# A nanobody against the Seven-in-absentia protein TRAF-like domain

The target is a Seven-in-absentia protein TRAF-like domain-containing protein from seed plants.

Target sequence: MCKAIDWHCLPFSISQHDQVFNCFGRQFCLHFETFLLGTSPVYMAFLRFMGTEDEAREYSYSLEVGGNGRKLTWQGVPRSIQDSHQKVRDSQDGLIIHRNLALFFSGGERQELKLKVSGRIWKEQ

Starting nanobody, numbered sequentially rather than by an antibody scheme: EVQLVESGGGLVQAGESLRLSCAASGSLSKYMAMGWYRQPPGKQREGVAAITSDGDANYAESVKGRFAISKANAKNTVYLQMNSLRPEDTAVYYCKVWTLYGEYWGQGTQVTVSS

Modelled complex:
Amino acid sequence: MCKAIDWHCLPFSISQHDQVFNCFGRQFCLHFETFLLGTSPVYMAFLRFMGTEDEAREYSYSLEVGGNGRKLTWQGVPRSIQDSHQKVRDSQDGLIIHRNLALFFSGGERQELKLKVSGRIWKEQ
Amino acid sequence: EVQLVESGGGLVQAGESLRLSCAASGSLSKYMAMGWYRQPPGKQREGVAAITSDGDANYAESVKGRFAISKANAKNTVYLQMNSLRPEDTAVYYCKVWTLYGEYWGQGTQVTVSS
């Protein structure tokens, strides 16, 4: 039987803030970062599991961000903490949010970046 | 509103080094990324190097290993260290920032590398 855990993150600033979640007796680290996709910066949210790659494959997660009648959803397998942030970013294995969409979710021009990222973690059967 | 002021350009000989500076009017922590472009004589402006607020950096292939981008958040300044300069590095160098609301450019600083 799959077990899902709902959580919500506080609005993020542009600077990096890591949050650690305890699920299934294990720890998961949520990252929100800016990286260069080609020549353009994007925001990226992704989950790393505090364990091995083989253990991480037992889980799935989704992340959701939205506002003003739109939302963007990502679903995947958490990366292992053994993978560097750069390796995850280079593989684009996470929720990628382009600038114009981040601005739209934040309420338009001249607003501070105000993104509410929510998600779920569950075990695959 | 973002104001950018480049400095550090000049005339140097091939093989020498220069360090460009770009002072920003706002806090660097509020920008998504900062970078350097250049426009060689008679050519289109091209990207040279960029660094994100989180320190992720990339470089044009032609400058990898010779140029290094860095930032000093306390000084609201982005640097471009240019080593082993070649005549083909001759260009007007522009500072650029990416914000959530738009992209902004500096006025440019001339770098001339003589043989």
């Amino acid at each position: 039987m799959c077990k899902a855990i709902d959580w919500h993150c506080l609005p993020f600033s542009i600077s990096q803030h890591d949050q650690v979640f305890n699920c299934f007796g294990r720890q998961f680290c949520l990252h929100f970062e800016t990286f260069l996709l080609g020549t353009s910066p994007v925001y990226m949210a992704f989950l790393r599991f505090m364990g091995t790659e083989d253990e991480a494959r037992e889980y799935s997660y989704s992340l959701e961000v939205g506002g003003n009648g739109r939302k963007l959803t990502w679903q995947g397998v958490p990366r292992s903490i053994q993978d560097s942030h750069q390796k995850v970013r280079d593989s684009q294995d996470g929720l990628i949010i382009h600038r114009n969409l981040a601005l739209f979710f934040s309420g338009g021009e001249r607003q501070e970046l105000k993104l509410k990222v929510s998600g779920r973690i569950w075990k695959e059967q | 509103e973002v104001q950018l002021v480049e400095s550090g350009g000049g005339l140097v000989q091939a093989g020498e080094s220069l360090r460009l500076s770009c002072a920003a009017s706002g806090s660097l922590s509020k920008y998504m990324a900062m970078g350097w472009y250049r426009q060689p004589p008679g050519k289109q402006r091209e990207g040279v190097a960029a660094i994100t607020s989180d320190g992720d950096a990339n470089y044009a292939e032609s400058v990898k290993g010779r140029f290094a981008i860095s930032k000093a958040n306390a000084k609201n300044t982005v640097y471009l260290q240019m080593n082993s300069l070649r005549p083909e590095d001759t260009a007007v160098y522009y500072c650029k920032v990416w914000t959530l609301y738009g992209e902004y450019w500096g006025q440019g600083t001339q770098v001339t590398v003589s043989s």

Every structure and outcome here is a model prediction, not an experimental result.

## CDR3 and its neighbours

If W98L and T99W are made in CDR3, would you expect a stronger or weaker binder?

Prediction: Much weaker. Binder Trp98 rests against target Pro41, while binder Thr99 only grazes target Arg99. The variant cannot be placed reliably. Losing the ring against proline or adding bulk next door could each be responsible, so the starting design remains the incumbent.

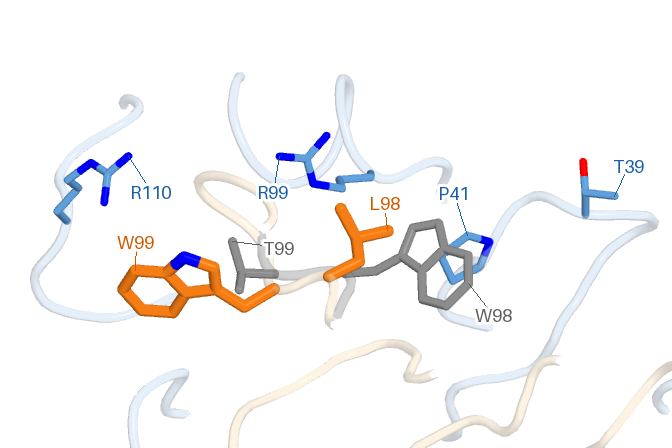
W98L and T99W near target Pro41 and Arg99, with old side chains gray, new ones orange and target residues blue. Dashes in these pictures mark polar contacts in a single prediction; a bond that most other predictions lack is treated as absent in the text.

Compare the A50I, L100D variant with the incumbent: which is predicted to bind more tightly?

Prediction: The incumbent, by far. Binder Ala50 in CDR2 touches target Leu36, and binder Leu100 in CDR3 nestles among target Ala102, Leu103 and Leu113. No dependable pose emerges. Burying a charge in that greasy patch is probably costly, though the larger isoleucine may contribute.

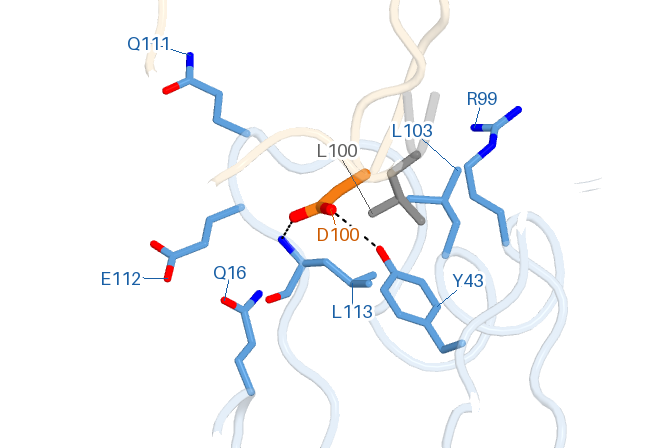
L100D with target Arg99, Leu103 and Leu113.

## CDR1 and the target's strands

In which direction do M32Y in CDR1 and D56E in CDR2 push predicted binding?

Prediction: Sharply downward. Binder Met32 fits among target Thr34, Pro41, Val42, Tyr43 and Arg99, and binder Asp56 forms a salt bridge with target Arg89. Glutamate keeps the charge, but the variant's placement is uncertain, and this pair alone cannot assign blame.

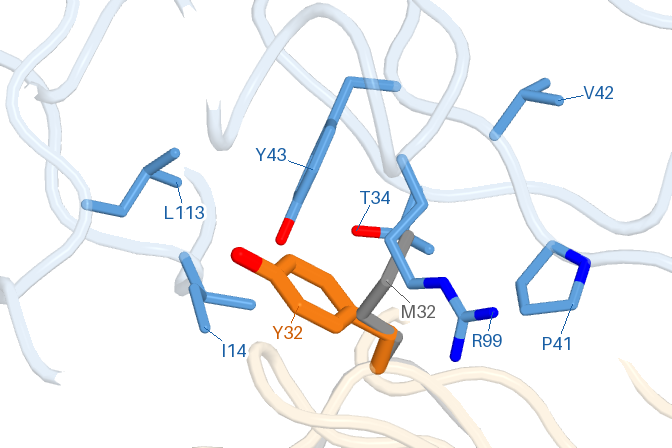
M32Y laid onto the incumbent's pose, near target Thr34, Pro41 and Tyr43.

Would you expect M32Y alone to give a stronger or weaker binder?

Prediction: Much weaker. The tyrosine by itself leaves the binder without a convincing pose. Methionine is slender and flexible, and its niche between target Thr34 and Tyr43 may not accept a rigid ring.

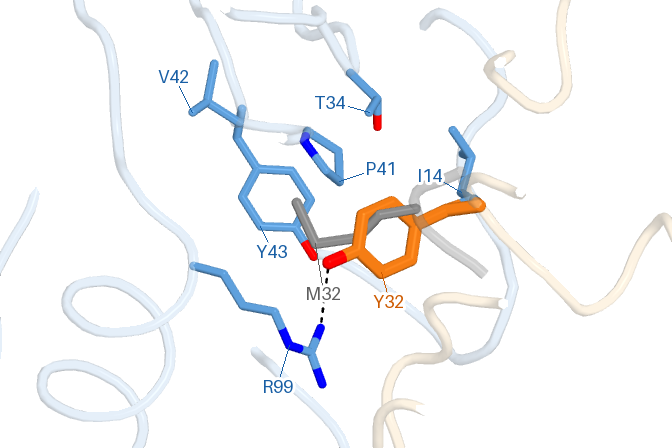
M32Y among target Thr34, Pro41, Val42 and Tyr43.

Which is predicted to bind more tightly, the incumbent or a variant with Y31E in CDR1 and E103R in CDR3?

Prediction: The incumbent, by a wide margin. Binder Tyr31 only brushes target Ile14, as binder Glu103 does target Arg99, yet the variant finds no settled position. Repulsion between arginines is plausible, but such faint contacts explain little.

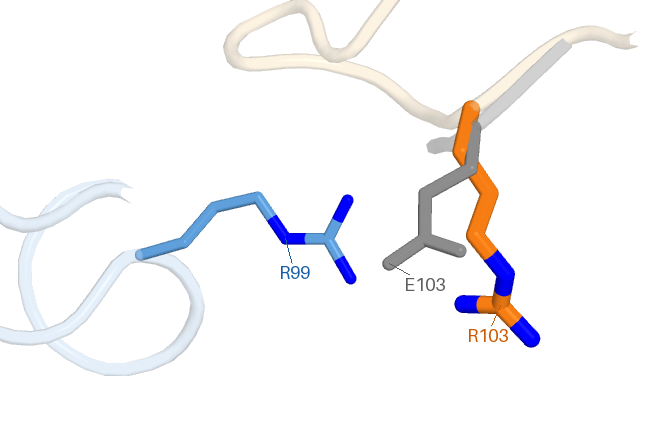
E103R laid onto the incumbent's pose beside target Arg99.

## CDR2 and the CDR3 tip

Which way does D54A in CDR2 move predicted binding?

Prediction: Far downward. Binder Asp54 hydrogen-bonds to the backbone of target Thr34, and the alanine variant cannot be docked with any assurance. A methyl group probably fails here because it removes a polar anchor and offers nothing in return.

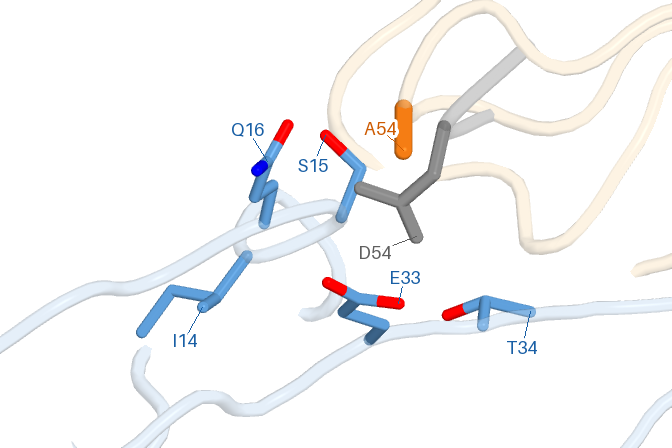
D54A near target Gln16, Glu33 and Thr34.

If L100D and E103R are combined in CDR3, would you expect a stronger or weaker binder?

Prediction: Much weaker, with no trustworthy pose. The pair removes the leucine from the target's hydrophobic patch and puts a positive charge near target Arg99. Both substitutions have accompanied large losses before, but neither has been isolated.

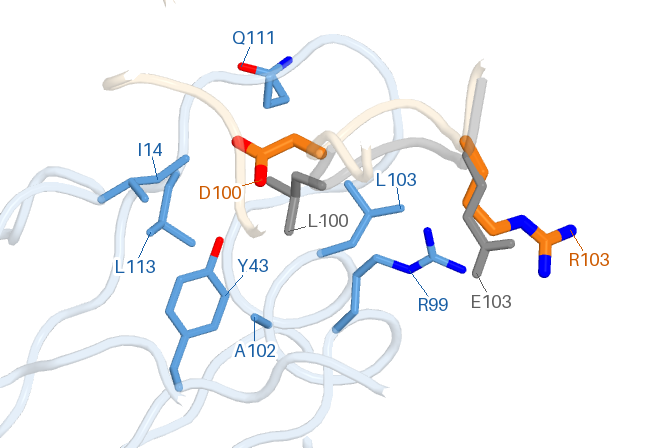
L100D and E103R laid onto the incumbent's pose, near target Arg99, Leu103 and Leu113.

Compare the CDR2 variant D56Y with the incumbent: which is predicted to bind more tightly?

Prediction: The incumbent. Binder Asp56 pairs with target Arg89 and hydrogen-bonds to the backbone of target Leu36. The variant's position is doubtful, though the setback is smaller than the earlier ones. Neutral tyrosine cannot form the salt bridge, which likely matters.

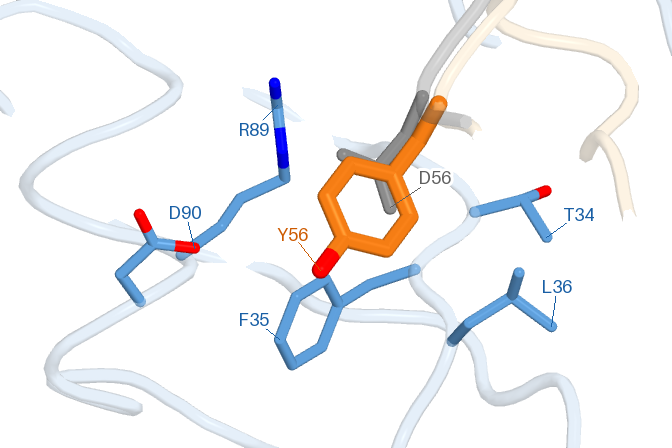
D56Y near target Leu36 and Arg89.

In which direction do L100F and E103G in CDR3 push predicted binding?

Prediction: Downward. Binder Phe100 keeps leucine's partners, reaches target Ser106 and Glu112, and makes a backbone hydrogen bond with target Arg99. Binder Gly103 has no steady partner. Meanwhile, binder Thr52 and Asp54 lose their hydrogen bonds to target Thr34, so extra contact at one loop may come at another's expense.

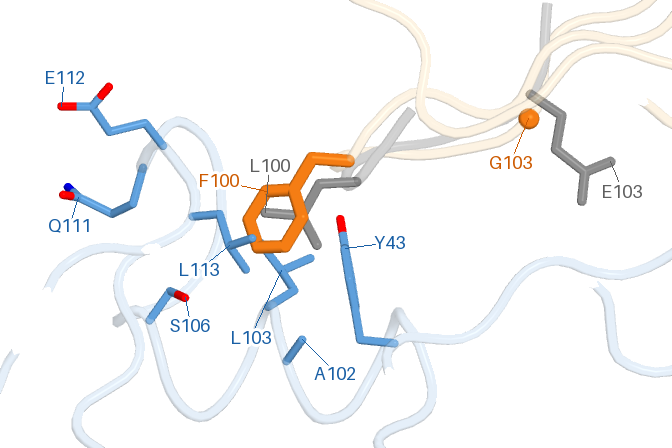
L100F and E103G, with target Ala102, Leu103, Ser106 and Leu113.

## CDR1 and the flanks of the site

With M32V in CDR1 and E103K in CDR3, would you expect a stronger or weaker binder?

Prediction: Much weaker, and the pose is unresolved. Short, branched valine may not reach the target surface that methionine covers around Val42 and Tyr43, while lysine may repel target Arg99. Either could account for the loss.

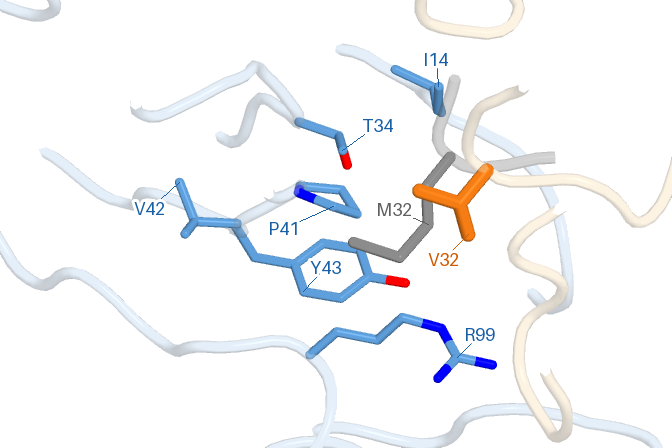
M32V among target Thr34, Pro41, Val42 and Tyr43.

Which is predicted to bind more tightly, the incumbent or a variant with S29A in CDR1 and N58W in CDR2?

Prediction: Neither; they look equivalent. Binder Ser29 only skims target Ile14, and alanine makes no lasting contact. Binder Asn58 touches target Leu36 and hydrogen-bonds to the backbone of target Gly38, whereas tryptophan leans on target Thr39. This looks like an even trade, and the incumbent stays.

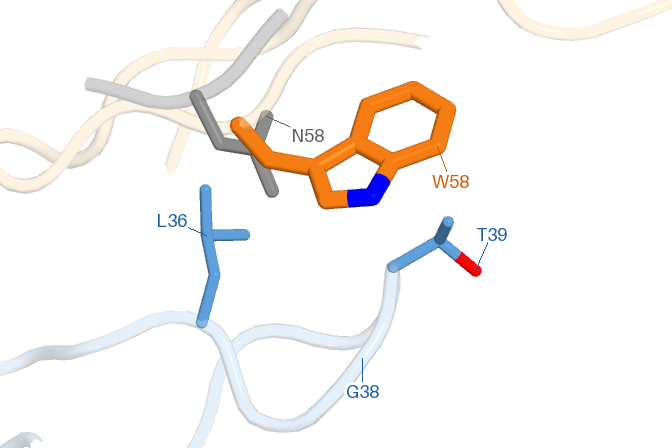
N58W near target Leu36, Gly38 and Thr39.

Where do K30E in CDR1 and W98Y in CDR3 send predicted binding?

Prediction: Steeply downward, with no credible placement. Binder Lys30 hardly meets target Ile14, while binder Trp98 lies against target Pro41. Tyrosine's smaller ring may cover the proline poorly, but the charge reversal cannot be ruled out.

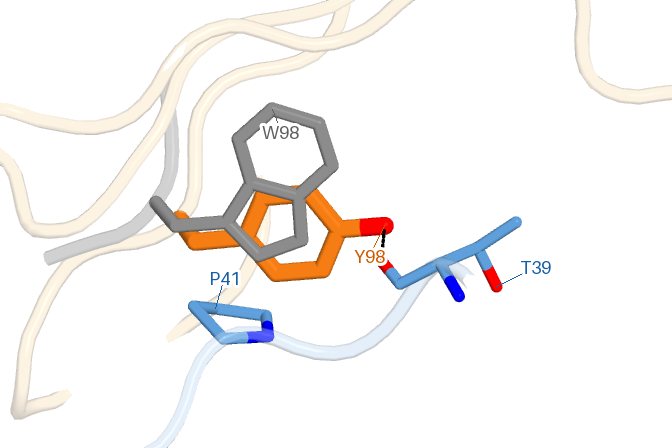
W98Y beside target Thr39 and Pro41.

## CDR3 beside the target's loop

If Y101G is made, would you expect a stronger or weaker binder?

Prediction: Stronger. Binder Tyr101 contacts target Leu103, Glu109, Arg110 and Gln111, and hydrogen-bonds to the Gln111 backbone. Glycine merely brushes target Arg99, Leu103 and Gln111. The contacts do not explain the gain, although glycine's flexibility may let CDR3 settle more comfortably. This variant becomes the incumbent.

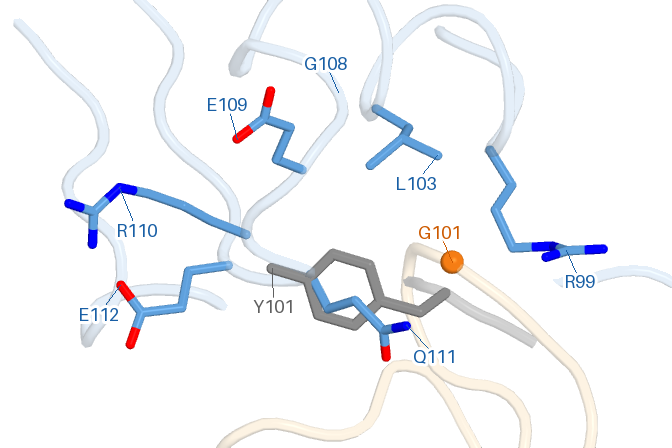
Y101G near target Leu103, Glu109, Arg110 and Gln111.

Compare the L100M variant with the new incumbent: which is predicted to bind more tightly?

Prediction: The incumbent. Methionine keeps leucine's contacts with target Ala102, Leu103, Gln111 and Leu113 and adds Glu112. As with phenylalanine, wider reach brings no advantage. Leucine's compact, branched shape may simply fit better, and it is kept.

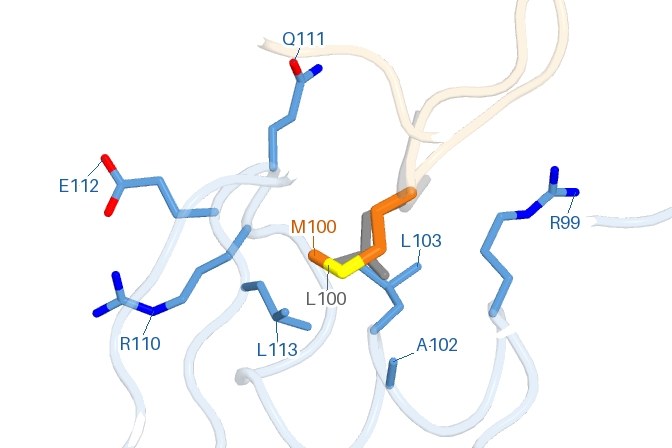
L100M among target Ala102, Leu103, Glu112 and Leu113.

## CDR2 along the target's strand

In which direction do D54R in CDR2 and G102D in CDR3 push predicted binding?

Prediction: Upward. Binder position 54 trades its hydrogen bond to the target Thr34 backbone for one to target Gln16 and a salt bridge with target Glu33. At binder position 102, a passing touch on target Arg99 becomes a salt bridge with target Arg110. Binder Thr52 also loses its hydrogen bond to target Thr34.

Unlike alanine, arginine replaces the lost anchor at position 54. Charge pairing plausibly drives the gain, though neither substitution can be credited alone. Both join the incumbent.

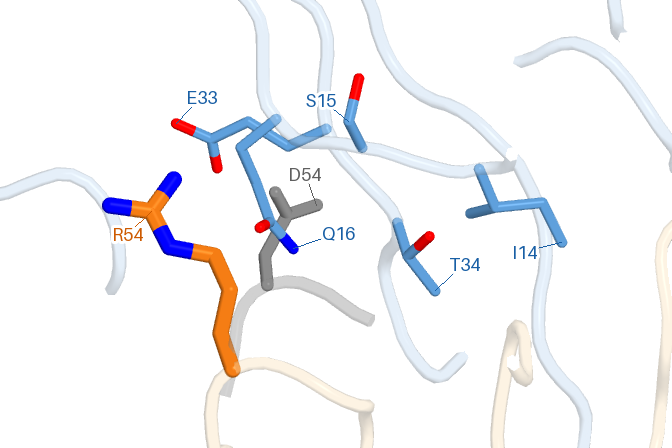
D54R near target Gln16, Glu33 and Thr34.

Would you expect T52Y in CDR2 to give a stronger or weaker binder?

Prediction: Stronger. Binder Thr52 touches target Thr34 and Leu36, whereas tyrosine lies against target Phe35 and Leu36, a surface suited to an aromatic ring. The pose shifts: binder Ser29 and Tyr31 gain backbone hydrogen bonds with target Ser15, while binder Ala33 leaves target Pro41 and binder Ala50 leaves target Leu36 and Thr39. The benefit may come from this reseating as much as from the ring. Tyr52 is carried forward.

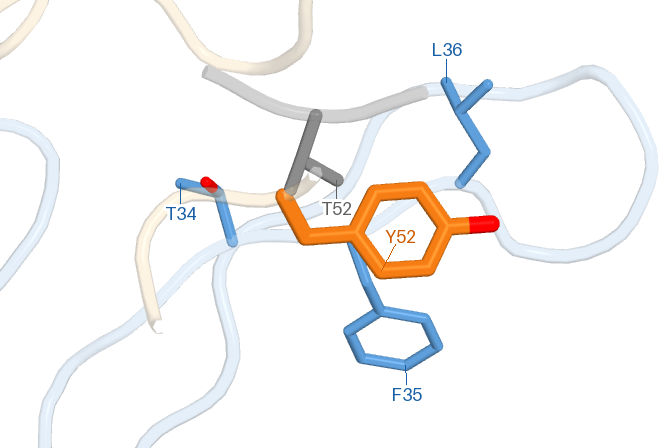
T52Y beside target Thr34, Phe35 and Leu36.

## Contacts near target Leu36 and Arg110

Which is predicted to bind more tightly, the incumbent or a variant with A33E in CDR1 and G101E in CDR3?

Prediction: The incumbent, by a long way. Binder Ala33 now touches target Leu36, and the backbone of binder Gly101 hydrogen-bonds with target Arg110. The variant has no reliable pose. A charge pressed against leucine is a likely problem, but either glutamate could be at fault.

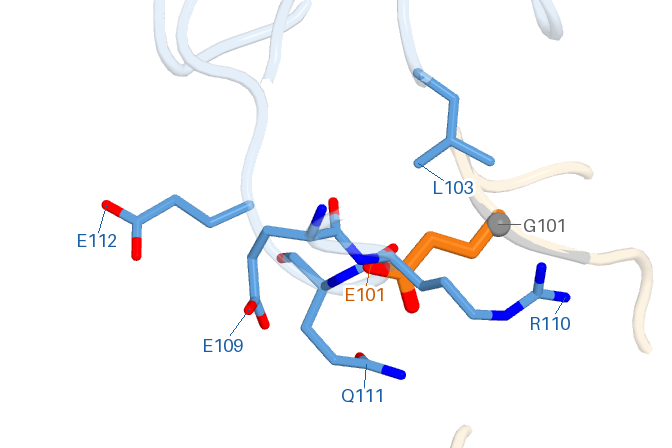
G101E laid onto the incumbent's pose, near target Glu109, Arg110 and Glu112.

Which way does G101Y, restoring the original tyrosine, move predicted binding?

Prediction: Nowhere; it stays about level. Glycine's backbone hydrogen bonds with target Arg110 give way to ring contacts with target Leu103 and Arg110. Binder Lys30 gains a salt bridge with target Glu112, while binder Arg54 loses a hydrogen bond to target His85. Glycine's earlier advantage appears to depend on the surrounding residues and pose. The incumbent keeps Gly101.

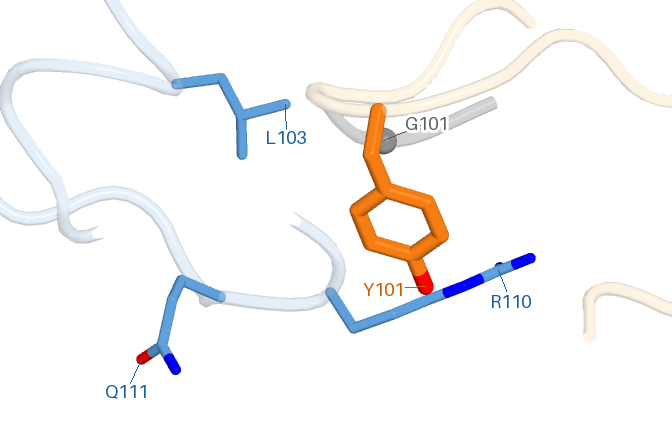
G101Y near target Leu103, Arg110 and Gln111.

## The whole interface

The best design carries T52Y, D54R, Y101G and G102D. It is predicted to bind far better than the starting nanobody, with a confidently modelled interface.

Final sequence: EVQLVESGGGLVQAGESLRLSCAASGSLSKYMAMGWYRQPPGKQREGVAAIYSRGDANYAESVKGRFAISKANAKNTVYLQMNSLRPEDTAVYYCKVWTLGDEYWGQGTQVTVSS

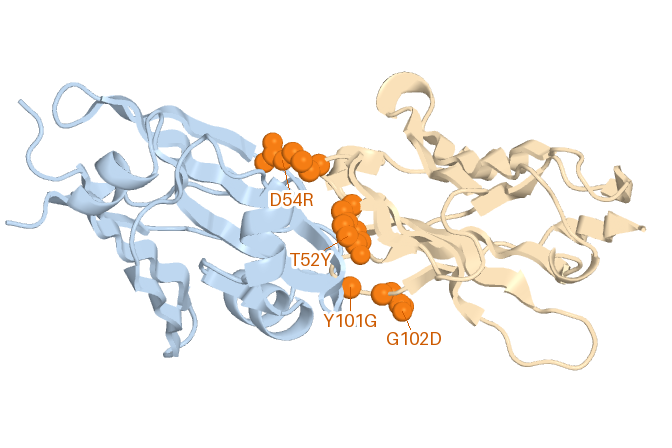
The final complex, with the target pale blue, the binder pale orange and the side chains that differ from the start as orange spheres.

## What this target wants from a binder

The predictions favor a closely fitted hydrophobic core. That means flexible methionine at binder position 32, among target Thr34, Pro41, Val42 and Tyr43, and leucine at 100, against target Ala102, Leu103 and Leu113. Tyrosine at 52 covers target Phe35 and Leu36. Tryptophan at 98 and a small residue at 33 also seem to suit the Leu36 and Pro41 surface, although neither position was changed alone.

Around that core, they favor complementary charges. Binder Arg54 pairs with target Asp18 and Glu33, binder Asp56 with target Arg89, and binder Glu103 with target Arg99. Binder Asp102 arrives with a gain, but its salt bridge is absent from the final model. Hydrogen bonds from binder Ser29, Tyr31 and Ser53 hold target Ser15, and Ser53 also secures target Thr34. In this setting, position 101 accepts glycine or tyrosine.

The predictions disfavor tyrosine at 32 or 56, alanine at 54 and methionine at 100. Paired substitutions also caution against acidic residues at 33 or 100 and positive ones at 103. Throughout, additional contacts are no guarantee of tighter predicted binding.